Designing a minibinder against a Bacteroidota TPM domain

An aspartate on one of the target's helices stood out at this site, its carboxylate accepting hydrogen bonds from neighboring strands of the binder. The target was a TPM domain-containing protein from Bacteroidota, and the binder was a 69-residue miniprotein.

Target sequence: MRCQKAILFLLIILSYISSSCTTQETESQNQSIELASSDSKARKFPKPIGYINDFENVFTDEQEQELTKLLTGYNQETTNAIAVITVSSIEPYSDFDQYALEISEEWGVGEKGKDNGLTILFSKKLQRIRISTGLGTERILTNEVCQRIIDHTIVPKLKEGKFFEGISSGLVELIEQWKQTDNHVTI

Starting binder: MKSKAEKLAEEYKKDPRFRIARIVRDDDGNEIVMVYFKNGSNRFAPFRKDENGEIAERIFIWAGISVRF

Backbone model:
Amino acid sequence: MRCQKAILFLLIILSYISSSCTTQETESQNQSIELASSDSKARKFPKPIGYINDFENVFTDEQEQELTKLLTGYNQETTNAIAVITVSSIEPYSDFDQYALEISEEWGVGEKGKDNGLTILFSKKLQRIRISTGLGTERILTNEVCQRIIDHTIVPKLKEGKFFEGISSGLVELIEQWKQTDNHVTI
Amino acid sequence: MKSKAEKLAEEYKKDPRFRIARIVRDDDGNEIVMVYFKNGSNRFAPFRKDENGEIAERIFIWAGISVRF
């Protein structure tokens, strides 16, 4: 009599565990969505200097001034904001895309409500470049457009060690593309 | 109960270009979503406390592409 009640109680517990496993299995078997933890105190970024933030020292002072004039003039004309960032390290981060997106968010590149920011994160040491776009910018400078400019204009120069030429030419093309779509073709 | 970050990742999972999402959660309860597409592009959506200590209801989405050279 008492053993049968204990067995019945055990079967109810196993049924509950099976339901929990099913729910947990569905969530844990979803390999396409990963959870990770981070230390909020390790989340540090350099402070912005201006439009050109050459922490890796890949530009001469004259080159930096030329790029600053280009990006300042474009911002004054359009309100669109472009920041260039060079770094030798992304520690403690291991993901270049994550670092680039978080620094872009932290610096708040672009105007609130327009989301018209663009950042270029470049590392000579890591041999990586990223273009990040705010939501407003993405409608015009799509990932396909940015990929094409990186692959055809920027990267060939970077591979030759011509960092200023690559970045400068890429910025000119990005601005040209942005202007054409922003301004409507006048008929 | 799924967080806003988890819900957004599930919405991106419906896109046929979707490859993987990562949700990074810190010890202050801030979250970010990194969505990676098959073509190497990605999107970023933060769910962080603003200067007033509130999680902004508006999601700032960054997009982009990175290349090794």

All structures and effects here were computed: a score for the modelled interface, rather than an experiment, decided each outcome.

That aspartate, Asp97, bonded to the binder's Asn42 and Ser66. The binder's first strand paired with target residues Ser32 to Ser38, and its fourth strand with the stretch from Gln127 to Thr133. Each round edited the best binder so far, called the working design.

1. V24E replaced a valine on the binder's first strand that only grazed the target's Ala36, Ser37, Ser38 and Gln98. The variant scored far below the starting design and was dropped. No reliable pose emerged, so contacts could not explain the loss.

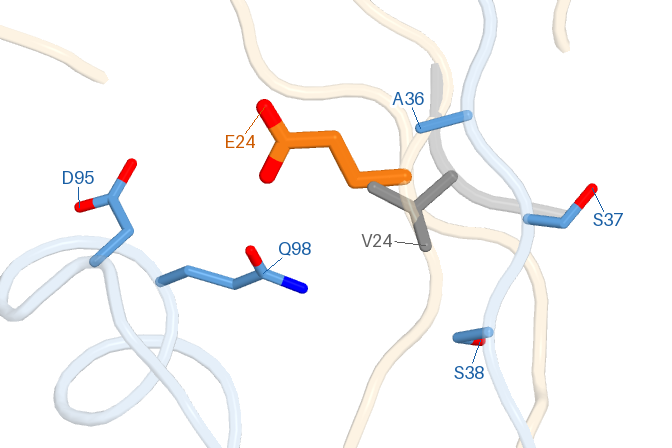
V24E overlaid on the earlier pose near target Ala36, Ser38 and Gln98, with the old side chain gray, the new one orange and target residues blue. In every panel, a dashed line is a polar contact in that particular model; some don't hold up in repeat predictions, and the text doesn't count them.

2. V67W enlarged a fourth-strand valine that packed against target Ile150 and made a backbone hydrogen bond to Ile129. The predicted effect was negative. Tryptophan kept those contacts and reached the target's Asp151 and Val155, but binder Arg22 lost its salt bridge to Asp95, and binder Asp27 its bonds to Ser40. The bulky ring may have nudged the binder at the expense of distant contacts.

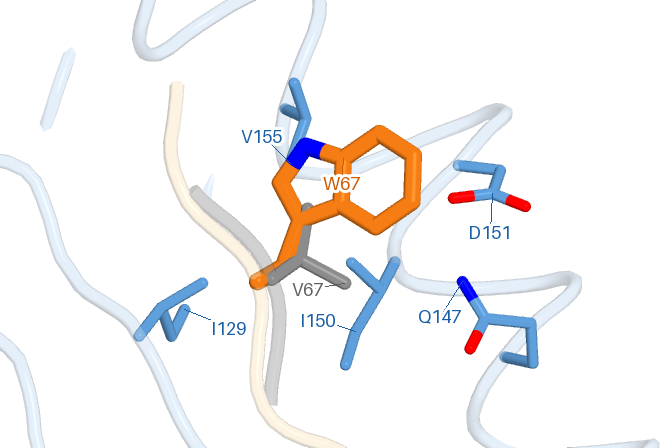
V67W beside target Ile129, Ile150, Asp151 and Val155.

3. A21V came with R48F. Binder Ala21 paired through its backbone with target Ser32 and Glu34, while Arg48, in a loop, formed a salt bridge with target Glu102 and lay against the like-charged target Arg43. The pair was predicted to weaken binding greatly. No trustworthy complex was modelled; crowding at position 21 or the lost charge could have been responsible.

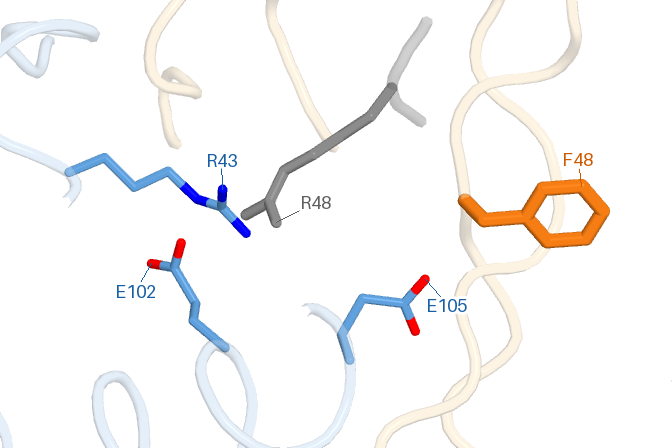
R48F overlaid on the earlier pose near target Arg43, Glu102 and Glu105.

4. R48E reversed the charge facing target Glu102, and I65Q replaced a fourth-strand isoleucine that packed on target Cys146 and Gln147 and bonded to the Ile131 backbone. This variant was far inferior by the score. Its placement was uncertain, and charge repulsion could not be separated from the loss of nonpolar packing as a cause.

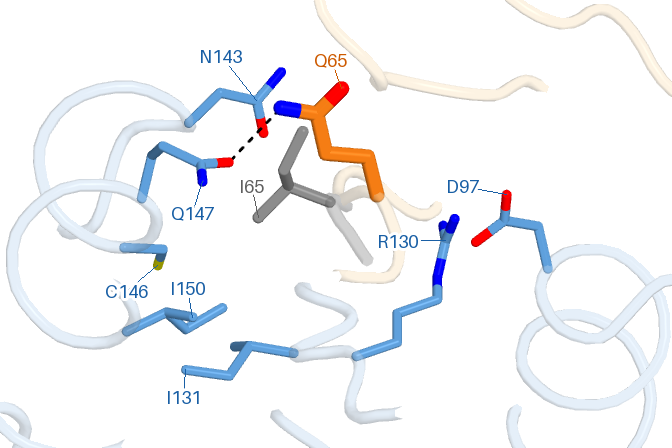
I65Q near target Ile131, Cys146, Gln147 and Ile150.

5. N42R altered the third-strand asparagine that hydrogen-bonded to target Asp97 and Arg130. The predicted effect was strongly negative, and no dependable pose remained. A small amide can serve an acid and a base at once, whereas arginine was probably too long and risked repelling Arg130.

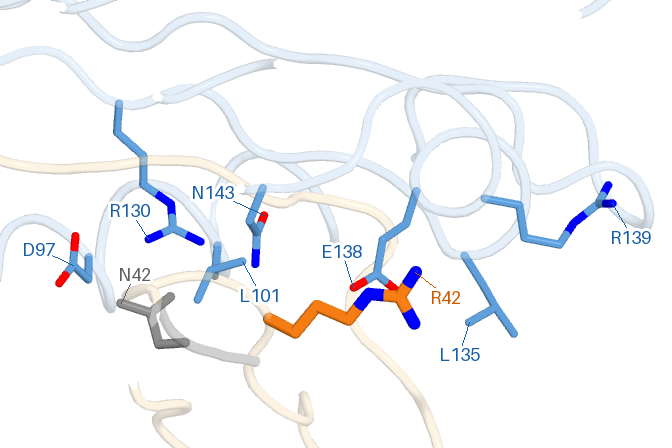
N42R overlaid on the earlier pose near target Asp97, Leu101 and Arg130.

6. R48A removed the side chain that reached target Glu102, while G64A added a methyl to a fourth-strand glycine whose backbone bonded to target Asn143. Together they scored far below the working design. The model could not place the binder with confidence, and either the missing salt bridge or a tight fit at position 64 might have mattered.

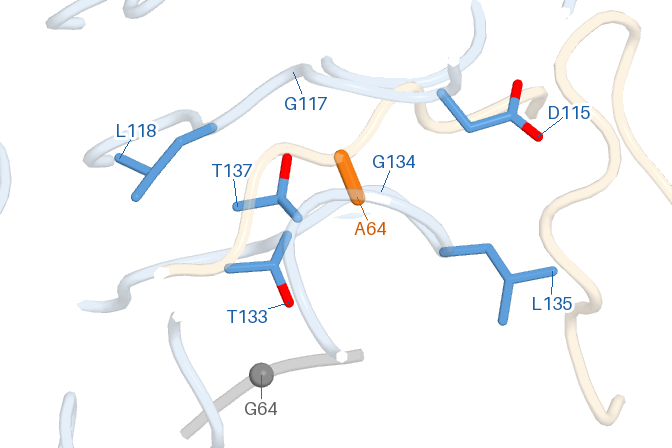
G64A overlaid on the earlier pose near target Thr133, Gly134 and Leu135.

7. F60Y added a hydroxyl to a loop phenylalanine that just brushed target Asp115. The edit was predicted to strengthen binding and entered the working design. Tyr60 hydrogen-bonded to the target backbone at Val109, Asn116 and Gly117, and packed against Lys112, Asp115 and Gly134. The hydroxyl probably anchored a loose ring among exposed backbone groups.

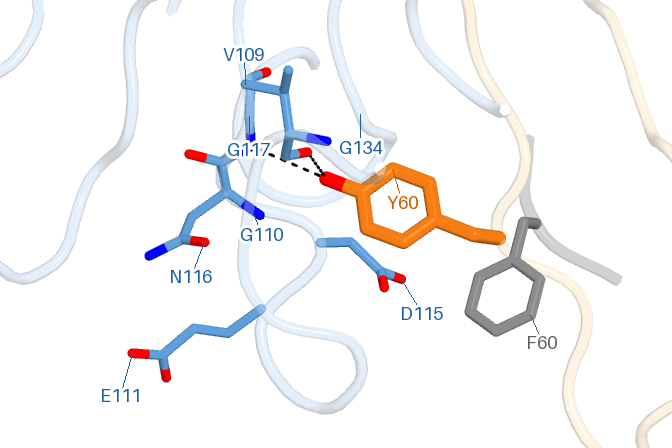
F60Y beside target Val109, Asp115, Asn116 and Gly117.

8. I20L changed a first-strand isoleucine resting on target Ser32 and Glu34, and P46R a third-strand proline resting on target Glu105. The result was far inferior by the score. Arg46 made a salt bridge to Glu105, but Leu20 kept no stable contact, the pose shifted, and the binder's first helix left target Ile33. Losing isoleucine's strand-favoring shape may have outweighed the new charge pair, though neither edit was isolated.

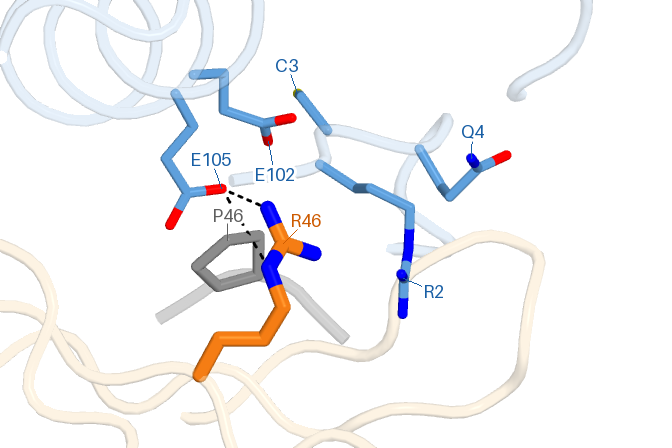
P46R near target Glu102 and Glu105.

9. M34L replaced a second-strand methionine lying on target Leu101, and R43K shortened the binder's Arg43, which touched target Leu135 and formed a salt bridge with Glu138. The variant scored below the working design. Lys43 kept the bridge but left Leu135, and Leu34 lay on target Gln98 instead of Leu101. Reduced nonpolar packing was a possible cause.

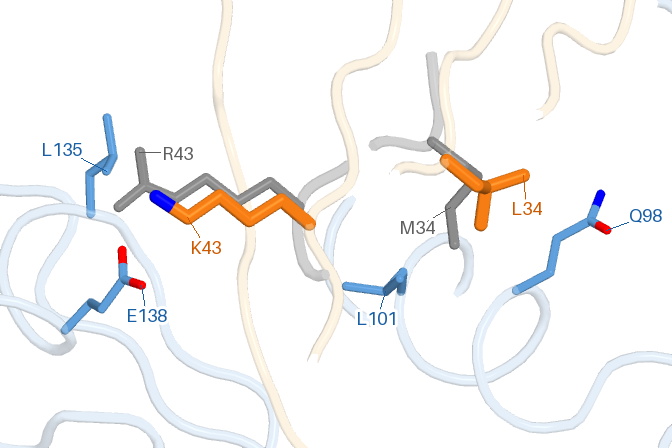
M34L and R43K with target Gln98, Leu101, Leu135 and Glu138.

10. V24E and P46R were combined, at a valine now packed on target Ala36 and the proline on target Glu105. The variant was superior by the score, and both edits joined Tyr60 in the working design. Glu24 formed a salt bridge with target Arg43 and a hydrogen bond with Gln98, despite nearby Asp39. Arg46 bridged target Glu102 and Glu105, and binder Arg48 reached Glu106, although binder Arg25 lost its backbone pairing. Better charge matching probably paid for that loss. Both edits had appeared in poorly scoring variants, so their value seemed to depend on the surrounding sequence.

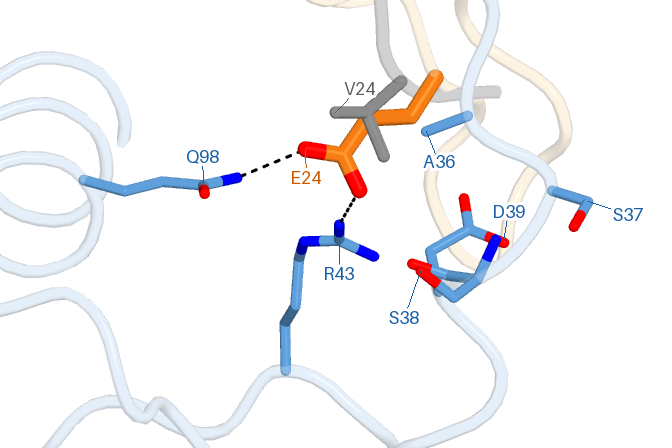
V24E near target Ala36, Asp39, Arg43 and Gln98.

11. M34L and R43K were tried on this new background, where binder Met34 touched target Gln98 and Leu101, and binder Arg43 bridged Glu138. The predicted effect was neutral, and neither was kept. Leu34 again missed Leu101, while Lys43 held the bridge. This time there was no Leu135 contact to lose, which may explain the difference from round 9.

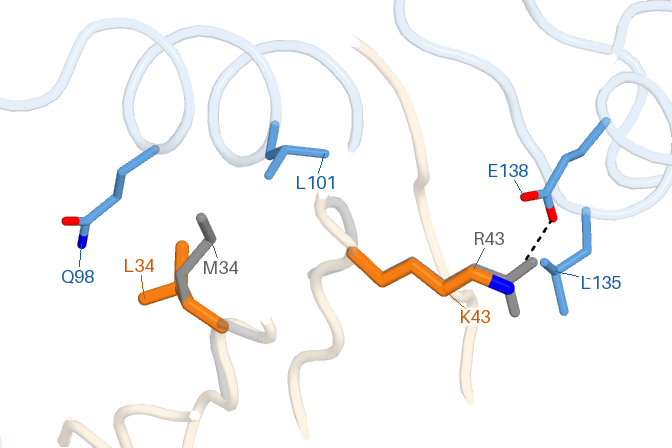
R43K and M34L with target Gln98, Leu101, Leu135 and Glu138.

12. A21L enlarged the alanine that paired with target Ser32 and Glu34 and packed on Ile33; S41Q lengthened a third-strand serine hydrogen-bonded to target Asn143. These edits were predicted to weaken binding sharply. The pose shifted, Leu21 made no lasting contact, and Gln41 only skimmed Asn143. Binder Ile23 also lost its backbone bond to Glu34, suggesting disrupted strand pairing, although either edit could have contributed.

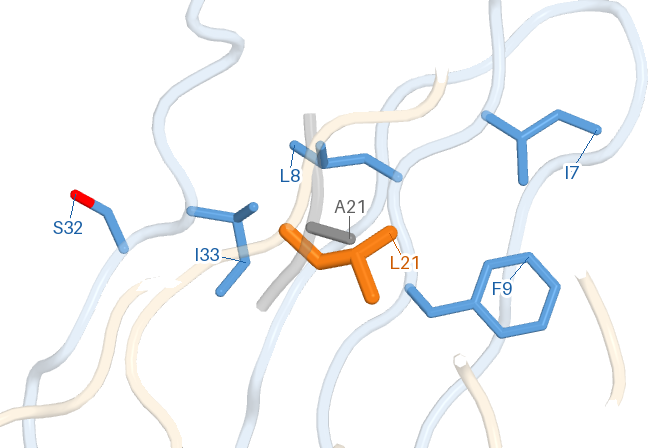
A21L near target Ser32 and Ile33.

13. A21R alone replaced the same alanine against target Ser32, Ile33 and Glu34. It scored far below the working design. Arg21 found no stable partner, binder Ile20 and Ile23 lost contacts with Glu34, and binder Ala9 left Ile33. With valine and leucine also appearing in poor variants, position 21 seemed to have little room for a larger side chain.

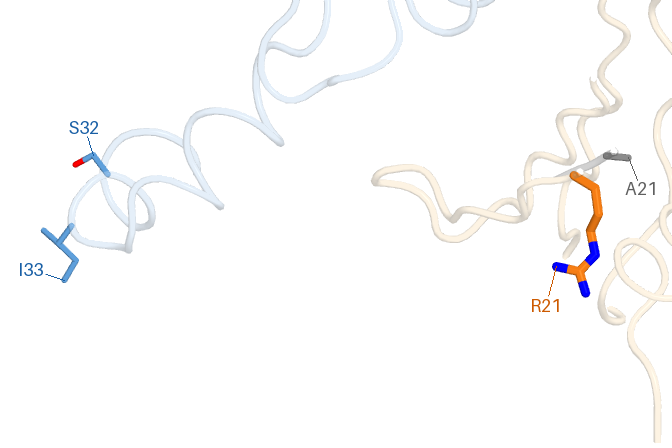
A21R near target Ser32 and Ile33.

14. V33I changed a second-strand valine with no consistent target contact, and R43K again replaced the binder's partner for target Glu138. The variant scored about level with the working design and was not adopted. Ile33 of the binder stayed off the interface and lysine kept the salt bridge. A new bond from binder Arg58 to the target's Gly113 backbone brought no evident benefit.

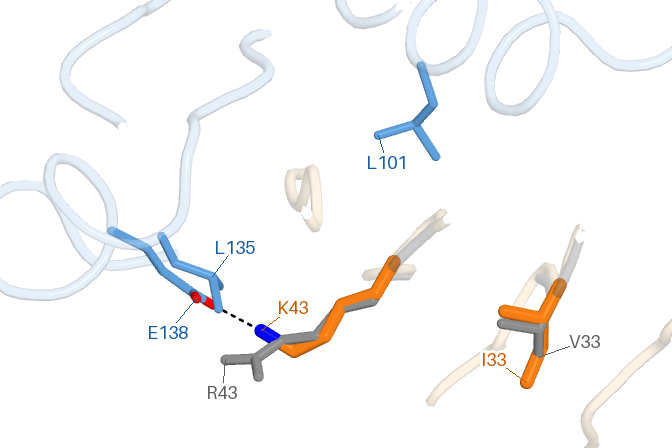
R43K and V33I, with the earlier binder overlaid on the new pose, and target Leu101, Leu135 and Glu138.

15. R43K was made by itself at the arginine bridging target Glu138. Predicted binding was essentially unchanged, and arginine stayed. Lysine formed the same bridge, suggesting that positive charge sufficed on this background.

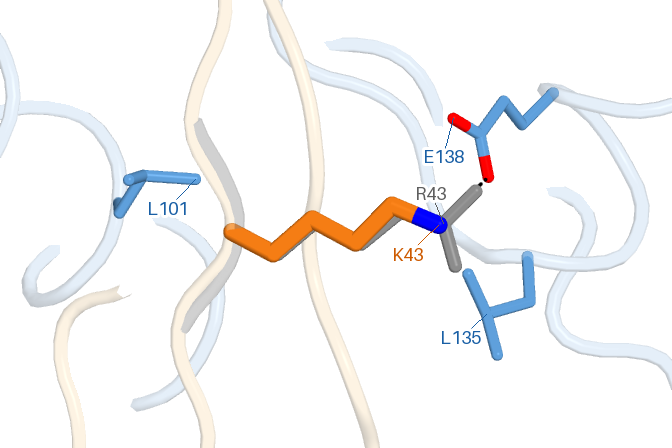
R43K near target Leu135 and Glu138.

16. D26Y replaced a first-strand aspartate that lightly touched target Arg43. The predicted effect was large and negative. Tyr26 packed on target Ser38, Asp39, Ser40 and Arg43, and binder Arg25 regained its backbone pairing. However, binder Arg48 lost Glu106, Tyr60 left Asp115, and Gly64 lost its bond to Arg130. The local gains may have pulled the binder away from more useful contacts.

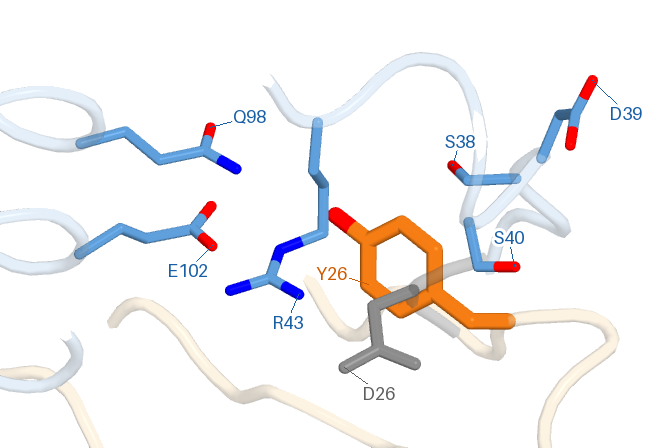
D26Y near target Ser38, Asp39, Ser40 and Arg43.

The best design overall came from round 10 and carried V24E, P46R and F60Y. It scored far above the start, with a confidently modelled interface.

Final binder: MKSKAEKLAEEYKKDPRFRIARIERDDDGNEIVMVYFKNGSNRFARFRKDENGEIAERIYIWAGISVRF

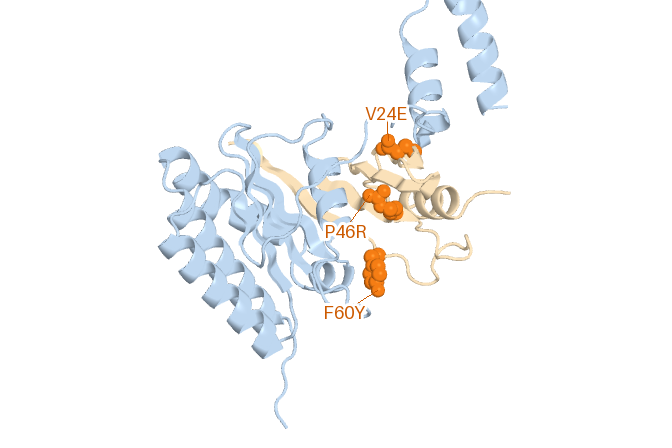
The whole final complex, with the target pale blue, the binder pale orange and the side chains that differ from the start as orange spheres.

The predictions favored a binder that paired strands with both the target's Ser32 to Ala36 segment and its Gln127 to Thr133 stretch. The first pairing favored a small alanine at binder position 21. Along the second, Trp62, Ile65, Val67 and Phe69 supplied nonpolar packing, though Trp62 and Phe69 were never varied. Position 42 favored a short amide between target Asp97 and Arg130. Position 60 favored tyrosine, although in the final model it only packed on target Lys112 and Asp115, without its earlier hydrogen bonds.

The favored charges complemented the target: arginines at binder positions 46 and 48 faced Glu102, Glu105 and Glu106, and either arginine or lysine at 43 faced Glu138. Glutamate at 24, facing target Arg43, scored well only alongside Arg46 and Tyr60. The predictions argued against the bulkier residues tried at 21, 26, 42 and 67, even where they added contacts. They also suggested caution about replacing Ile20, Ser41, Arg48, Gly64 or Ile65, though those edits were tested only in pairs.